The target was a response regulatory domain-containing protein from Gemmatimonadota.

Target sequence: MSTPLAEPSVLLLTADLFFRAKLDGIVRAAGARVVTSLPADLAVVELERPDAPARIGELVDAGVGVLSFGSHVRARALREARARGAVAVPNAEIEQALRRALREAVE

Starting nanobody, numbered sequentially rather than by an antibody scheme: QVQLQESGGGLVQAGGSLRLSCAASGNTSAIQYMGWYRQAPGKEREFVAGILFSVTDYADSVKGRFTISRDNAKNTVYLQMNSLKPEDTAVYYCAATIRFSTSEYWGQGTQVTVSS

Predicted complex (target, then binder):
């Protein structure tokens, strides 16, 4: 299904500084790099961002894999992300999900 | 260009199981996301399950009953559907996106009918 990447680039679109710091660390520990703009091999989008639905649309249209996350109180944003071909996980699962995605992308 | 072919649909009694398959051909190495969607008569198409790399996601209505899985060697994604209910009756579509493309690819759909 997918080809391993030598050094995946990851776009982090977070709202919470705690998540930003943790996810940044996970990306670097996996041998990937954080980018601030496209192009990117993978994007991580925090659904609590007011612009999350628009940014997810742009990313899917650009052919970027999208891993989104949010609390269950953001049910509408989760539904919209899933309807546009992004995967979405709860806040409690995002760290492990990103590690899994990067492990497969690098290998 | 990617082509998707669903199979495995049919008629099943409530409580039963079915396994749908979605075989991909063409530029399959560029596929990054695959998902299952369904559309019941008179309703809009809705998300069922998706997979991006090793990360899976499910609609609340099917979580715990349906499992999406991928066999990269066969370029095939599966949807194992257990504990089926009449409200699961729909045409099920497989969809895929590929890296660095604006194109979405869809199968023709497979009918699942769950009788009481």
């Amino acid at each position: 299904m997918s080809t391993p990447l030598a050094e995946p680039s990851v776009l982090l679109l977070t709202a919470d500084l705690f998540f930003r710091a943790k996810l940044d660390g996970i990306v670097r520990a996996a041998g990937a790099r954080v980018v601030t703009s496209l192009p990117a091999d993978l994007a991580v989008v925090e659904l609590e961002r007011p612009d999350a639905p628009a940014r997810i649309g742009e990313l899917v249209d650009a052919g970027v894999g999208v891993l989104s996350f949010g609390s269950h109180v953001r049910a509408r944003a989760l539904r919209e992300a899933r309807a546009r071909g992004a995967v979405a996980v709860p806040n409690a699962e995002i760290e492990q999900a990103l590690r899994r995605a990067l492990r497969e992308a690098v290998e | 260009q990617v082509q998707l072919q669903e199979s495995g649909g049919g008629l099943v009694q409530a409580g039963g199981s079915l396994r749908l398959s979605c075989a991909a051909s063409g530029n399959t190495s560029a596929i990054q996301y695959m998902g299952w969607y369904r559309q019941a008569p008179g309703k809009e198409r809705e998300f069922v399950a998706g997979i991006l790399f090793s990360v899976t996601d499910y609609a609340d209505s099917v979580k715990g009953r349906f499992t999406i899985s991928r066999d990269n060697a066969k370029n095939t994604v599966y949807l194992q559907m257990n504990s089926l209910k009449p409200e699961d009756t729909a045409v099920y579509y497989c969809a895929a996106t590929i890296r660095f493309s604006t194109s979405e690819y869809w199968g023709q759909g497979t009918q699942v009918t769950v009788s009481s």

All structures and binding changes here were computed predictions, not measurements.

## Design 1: S29T/I98T

The binder's Ser29 (CDR1) brushed the target's first three residues, and Ile98 (CDR3) grazed target Gly63. Predicted affinity after S29T/I98T was essentially unchanged. Thr29 made a backbone hydrogen bond to target Thr3, while Thr98 stayed as peripheral as isoleucine. The starting design remained the current lead.

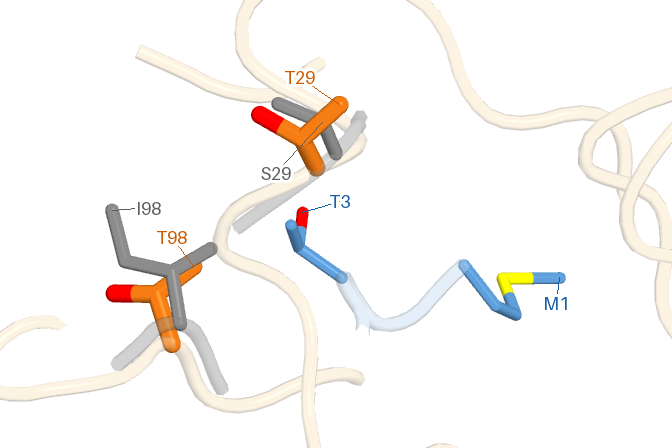
S29T/I98T near target Met1 and Thr3, with old side chains gray, new ones orange and target residues blue. Dashes in these pictures mark polar contacts in a single prediction; the text follows the consensus of the predictions, so the two can differ.

## Design 2: S54G

Ser54 in CDR2 packed against target Arg100, hydrogen-bonded through its backbone to Arg100 and Glu104 on that helix, and made a further bond to Glu104. Basically, S54G pushed predicted binding upward, and it became the current lead. Gly54 kept only the backbone bond to Arg100, so the contacts did not explain the gain. Glycine may have let the loop turn with less strain.

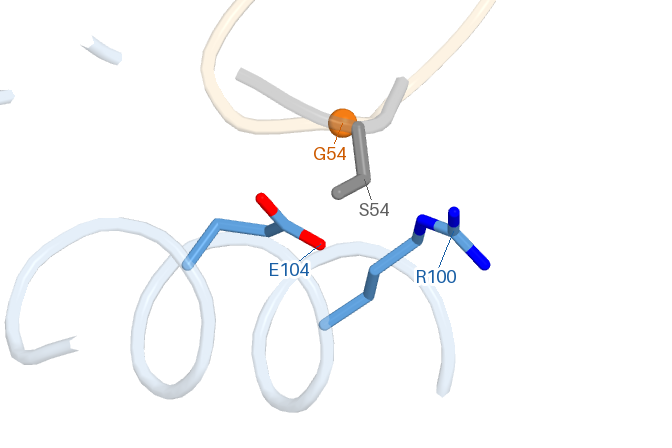
S54G beside target Arg100 and Glu104.

## Design 3: L52A/S101V

Leu52 in CDR2 lay against target Gly65, Val66 and Val87, while Ser101 in CDR3 skimmed target Val60, Ala62 and Gly63. Binding was modelled for L52A/S101V, which hurt it badly. Ala52 hardly reached Val87, Val101 had no stable contact, and binder Phe53 shifted from target Ala105 toward Gly65. Shrinking leucine probably left a hydrophobic gap, though this pair could not separate the two effects.

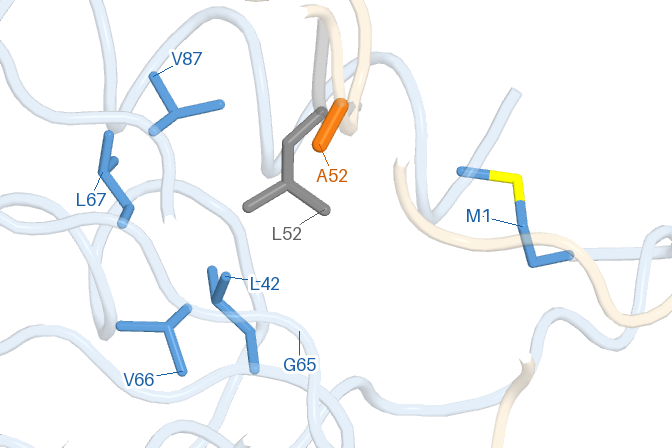
L52A among target Leu42, Gly65, Val66, Leu67 and Val87.

## Design 4: T56M/F100Y

Thr56 in CDR2 lightly touched target Val89, and Phe100 in CDR3 shared a backbone hydrogen bond with target Gly63. Against the current lead, T56M/F100Y was a predicted tie and was not kept. Met56 found no lasting partner. Tyr100 kept the Gly63 bond, packed on target Ala40, and hydrogen-bonded to Ala40's backbone and to Asp41. Those bonds may only have replaced ones to water.

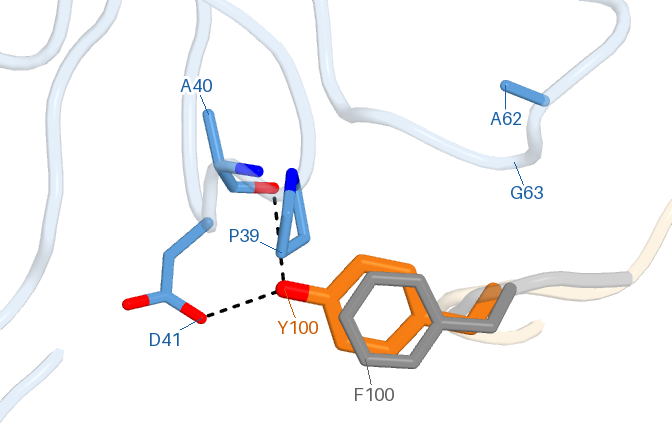
F100Y near target Ala40, Asp41 and Gly63.

## Design 5: Y33P

Tyr33 in CDR1 rested on target Gly85 and Val87. The predicted outcome of Y33P was a large loss of binding. Pro33 only grazed target Gly65 and Gly85, and binder Gln32 lost its bond to the Gly65 backbone. Extra packing by binder Leu52 and Arg99 did not compensate. Proline likely both removed a broad aromatic cover and distorted the neighboring backbone.

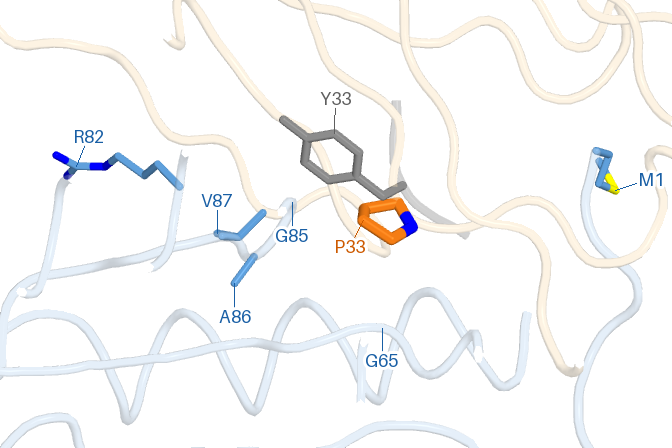
Y33P facing target Gly65, Gly85 and Val87.

## Design 6: Y33H/V55F

This design changed Tyr33, on target Gly85 and Val87, along with CDR2's Val55, which sat against target Val87, Ala97 and Ala101. The predicted effect of Y33H/V55F was strongly unfavorable. No reliable pose emerged, leaving the explanation tentative. Histidine might have been too small and polar for its patch, or phenylalanine too bulky for valine's space.

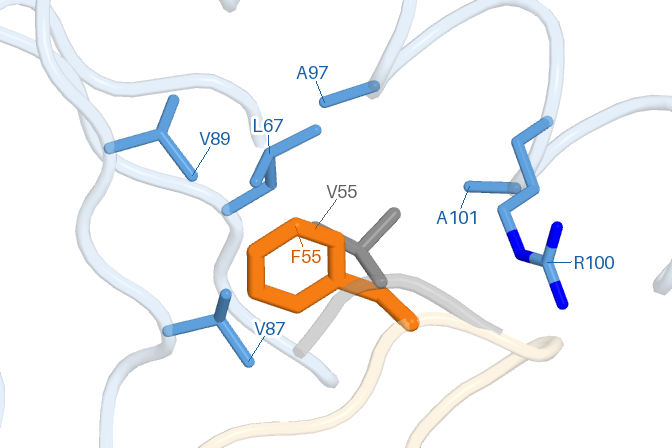
V55F with target Val87, Ala97 and Ala101.

## Design 7: Q32H/F53Y

Gln32 in CDR1 hydrogen-bonded to the backbone of target Gly65, and Phe53 in CDR2 packed against target Leu42, Ala101 and Ala105. Predicted affinity after Q32H/F53Y stayed about level, so the current lead stood. His32 traded the bond for packing on target Val64, while Tyr53 covered the same residues as phenylalanine. That hydrophobic patch seemed to accept either ring.

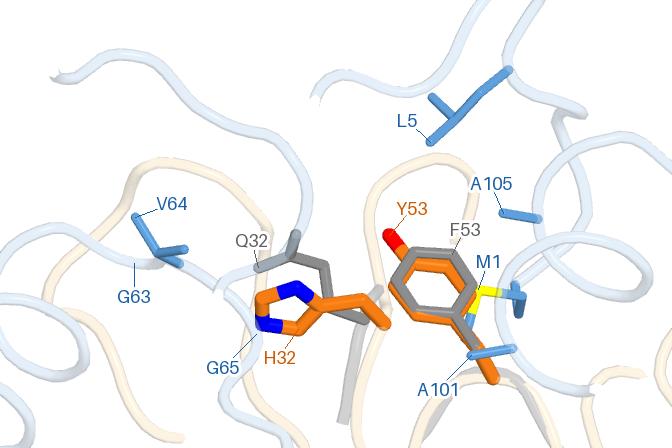
Q32H/F53Y near target Val64, Gly65, Ala101 and Ala105.

## Design 8: G50Y/T102I

Gly50 in CDR2 was just within reach of target Val87, as Thr102 in CDR3 was of target Asp61. Basically, G50Y/T102I pushed predicted binding sharply downward. The complex could not be placed with confidence, so its contacts were unknown. A tyrosine crowding the space left by glycine was plausible, but isoleucine beside a charged residue could also have contributed.

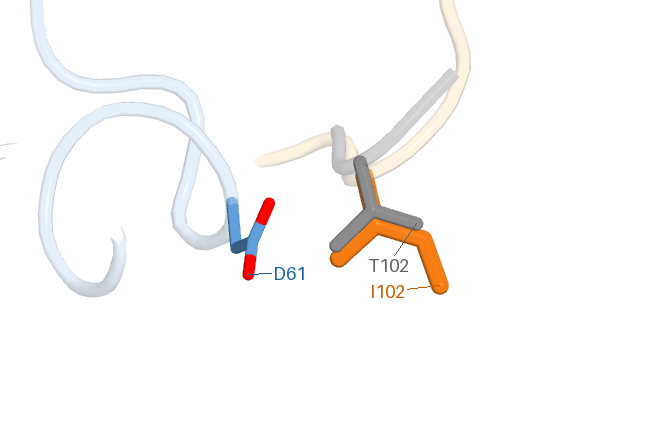
T102I next to target Asp61.

## Design 9: F53Y/F100G

The binder's Phe53 lay on target Leu42, Ala101 and Ala105, and its Phe100 bonded backbone to backbone with target Gly63. Binding was modelled for F53Y/F100G, which helped, making this the current lead.

Tyr53 added packing on target Glu104, and Gly100 kept the Gly63 bond, which needed no side chain. Binder Arg99 gave up a salt bridge with target Asp41 for contacts with Thr3 and Leu5, while binder Ile31 bonded through its backbone to target Ser2. F53Y had been part of a tie in design 7, hinting that a more flexible CDR3 helped, but neither mutation was tested alone.

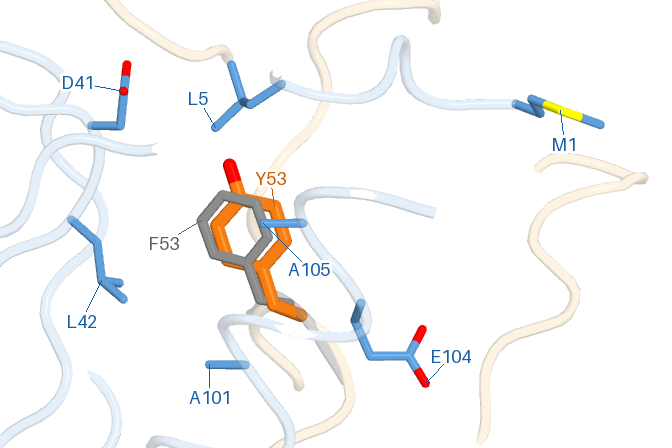
F53Y against target Leu42, Ala101, Glu104 and Ala105.

## Design 10: Q32N/S103G

Gln32 hydrogen-bonded to the backbones of target Gly63 and Gly65, whereas Ser103 in CDR3 had no consistent partner. In the predicted comparison of Q32N/S103G with the current lead, the advantage went to the variant, which took over.

Asn32 kept only the Gly63 bond, and Gly103 gained a backbone bond with target Asp61. The binder's Ser101 replaced Gly100 as a backbone partner of Gly63, its Glu104 reached target Val60, and its Leu52 reached target Leu67. Glycine may have let CDR3 settle along this target loop, although the shorter Asn32 could share the credit.

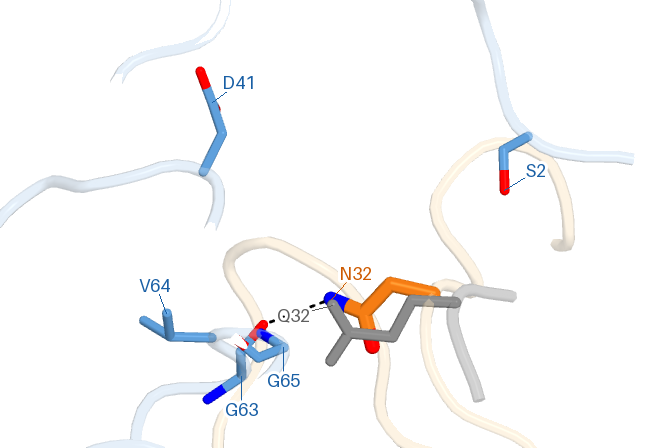
Q32N beside target Gly63, Val64 and Gly65.

## Design 11: I98V

Ile98 in CDR3 made only glancing contact with target Gly63. The predicted outcome of I98V was no real change in binding, and it was not adopted. Val98 was equally marginal, although a salt bridge appeared between binder Glu104 and target Arg84. Together with design 1, this suggested that side chain 98 contributed little.

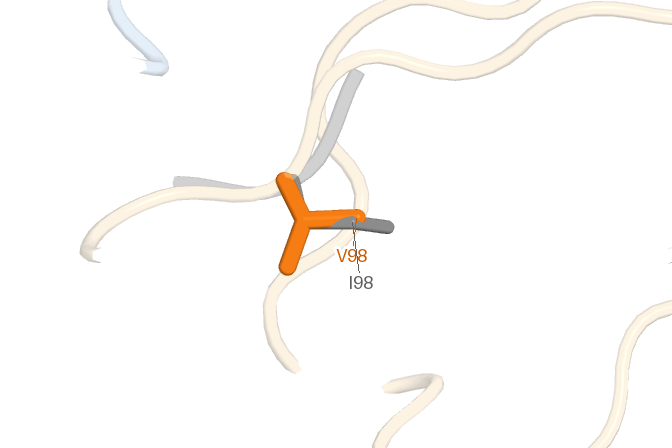
I98V, with no target residue close enough to be drawn.

## Design 12: T102S

Thr102 in CDR3 sat at the fringe of target Asp61. The predicted effect of T102S was neutral, leaving the current lead in place. Ser102 touched Asp61 just as lightly, so threonine's methyl group was probably doing little.

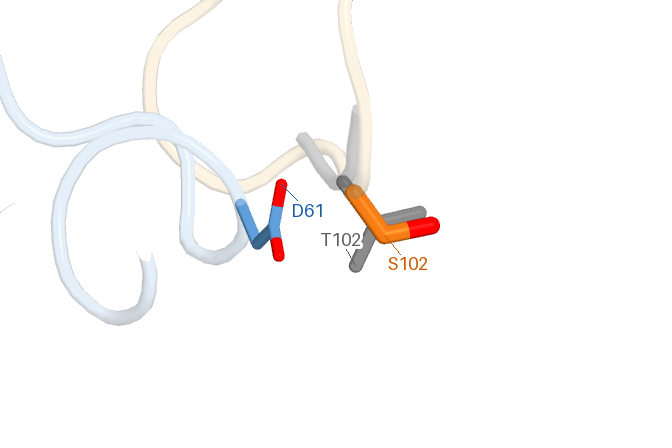
T102S next to target Asp61.

## Design 13: L52S

The binder's Leu52 now covered target Gly65, Val66, Leu67 and Val87. Predicted affinity after L52S was greatly reduced. Ser52 only brushed those residues, and binder Ser101 lost its bond with target Gly63, despite new contacts from binder Tyr53, Val55 and Arg99. This single mutation supported the suspicion from design 3 that the patch needed a sizable nonpolar side chain.

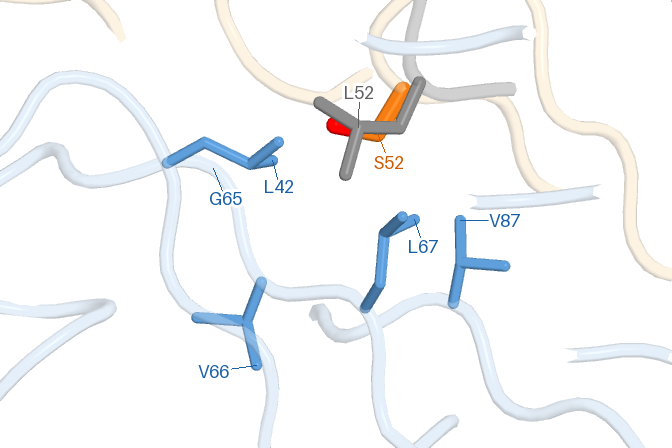
L52S facing target Gly65, Val66, Leu67 and Val87.

## Design 14: N32D/G100S

The binder's Asn32 hydrogen-bonded to the backbone of target Gly63, and its Gly100 skimmed target Ala62 and Gly63. Basically, N32D/G100S pushed predicted binding far downward. Ser100 gained a backbone bond with Gly63, but Asp32 lost its bond and lay loosely by target Ser2 and Asp41. Aspartate was the likelier cause, since it cannot donate a hydrogen bond to a carbonyl and could repel Asp41, but it was not tested separately.

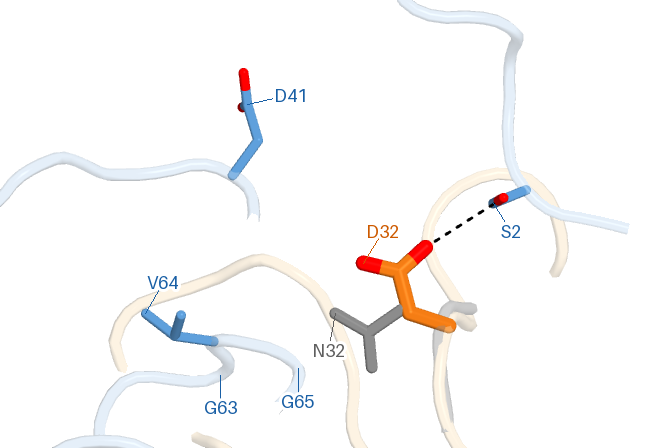
N32D near target Ser2, Asp41 and Gly63.

## Design 15: S29M/G100N

The binder's Ser29 shared a backbone bond with target Thr3, while its Gly100 lightly touched target Ala62 and Gly63. Binding was modelled for S29M/G100N, which neither helped nor hurt, and the pair was dropped. Met29 packed on target Met1 in place of the bond, and Asn100 stayed peripheral. Position 100 apparently did not strictly require glycine.

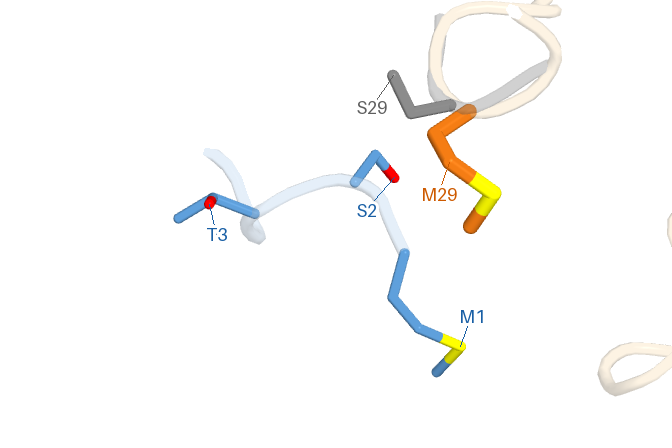
S29M by target Met1, Ser2 and Thr3.

## Design 16: Y53I

The binder's Tyr53 spanned target Leu42, Ala101 and Ala105. Between Y53I and the current lead, the predicted advantage went to the lead. Ile53 packed on target Ala101, Glu104 and Ala105 but lost Leu42. The shorter, branched side chain seemed unable to bridge helix and strand as both aromatic rings had.

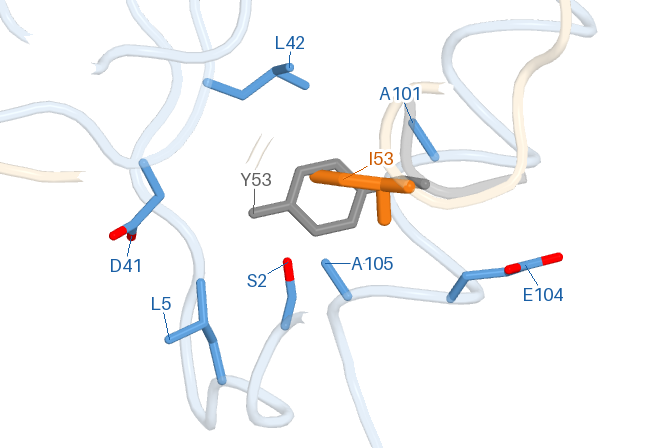
Y53I among target Leu42, Ala101, Glu104 and Ala105.

## Design 17: I31V/E104R

Ile31 in CDR1 made a backbone hydrogen bond to target Ser2, and the binder's Glu104 in CDR3 packed on target Val60. The predicted outcome of I31V/E104R was a gain in binding, and it became the current lead.

Val31 only grazed Ser2. Arg104 kept Val60, added packing on target Arg84 and Gly85, and hydrogen-bonded to the backbone of target Ala83. Arginine's reach and ability to donate to a carbonyl at the helix end plausibly outweighed having Arg84's like charge nearby. I31V came with it, however, and binder Asn75 also regained a bond to target Met1.

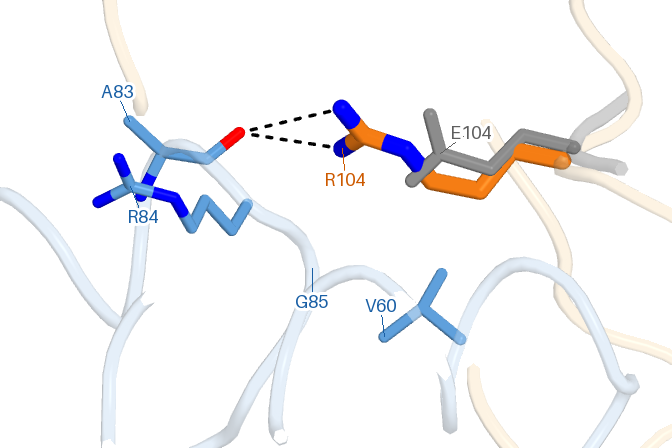
E104R with target Val60, Ala83, Arg84 and Gly85.

## Design 18: T97L/G103I

In CDR3, Thr97 packed on target Gly63, and Gly103 bonded backbone to backbone with target Asp61. The predicted effect of T97L/G103I was unfavorable, and it was rejected. Leu97 packed on target Gly85 instead, Ile103 lost steady contact, and binder Arg104 came off target Val60 and Gly85. The added bulk at one or both positions probably displaced the loop.

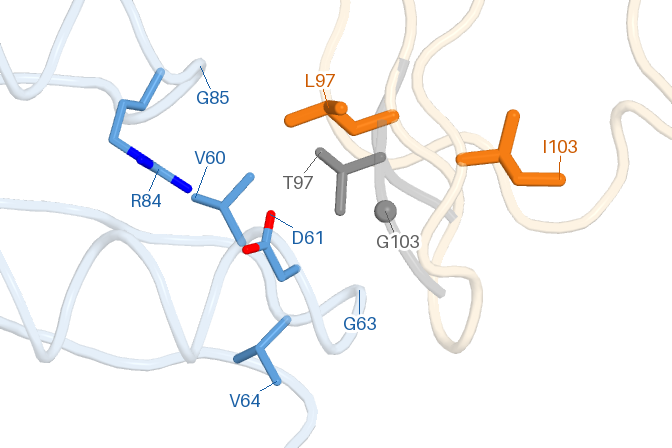
T97L/G103I near target Val60, Asp61, Gly63 and Gly85.

## What this target wanted

The best overall was design 17, carrying I31V/Q32N/F53Y/S54G/F100G/S103G/E104R. It had a confidently modelled interface and was predicted to bind far better than the start.

Final sequence: QVQLQESGGGLVQAGGSLRLSCAASGNTSAVNYMGWYRQAPGKEREFVAGILYGVTDYADSVKGRFTISRDNAKNTVYLQMNSLKPEDTAVYYCAATIRGSTGRYWGQGTQVTVSS

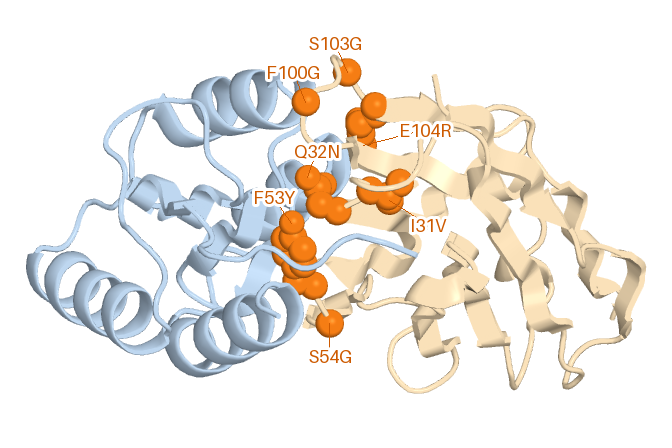
The final complex, with the target pale blue, the binder pale orange and side chains that differ from the start as orange spheres.

The predictions favored a hydrophobic center on the binder: leucine at 52 over target Gly65 to Leu67, an aromatic at 53 bridging target Leu42 and the Ala101/Ala105 helix face, and tyrosine at 33 over target Gly85 and Val87. Glycine was favored at 54. Binder Tyr37, Phe47 and Asp57 surrounded target Arg82, with Asp57 forming a salt bridge, but their importance was never tested.

Along the target's Asp61 to Gly63 loop, the predictions favored backbone pairing by CDR3 and a neutral hydrogen-bond donor at binder position 32. Asn32, Gly100, Gly103 and Arg104, which reached the target's Ala83 backbone, all arrived in paired mutations, so their individual value remained uncertain. Binder positions 29, 98 and 102 tolerated modest changes.

The clearest things to avoid in the predictions were a small residue at 52, proline at 33 and loss of the ring at 53. Evidence from pairs also argued against aspartate at 32 and extra bulk at 50, 55, 97 or 103.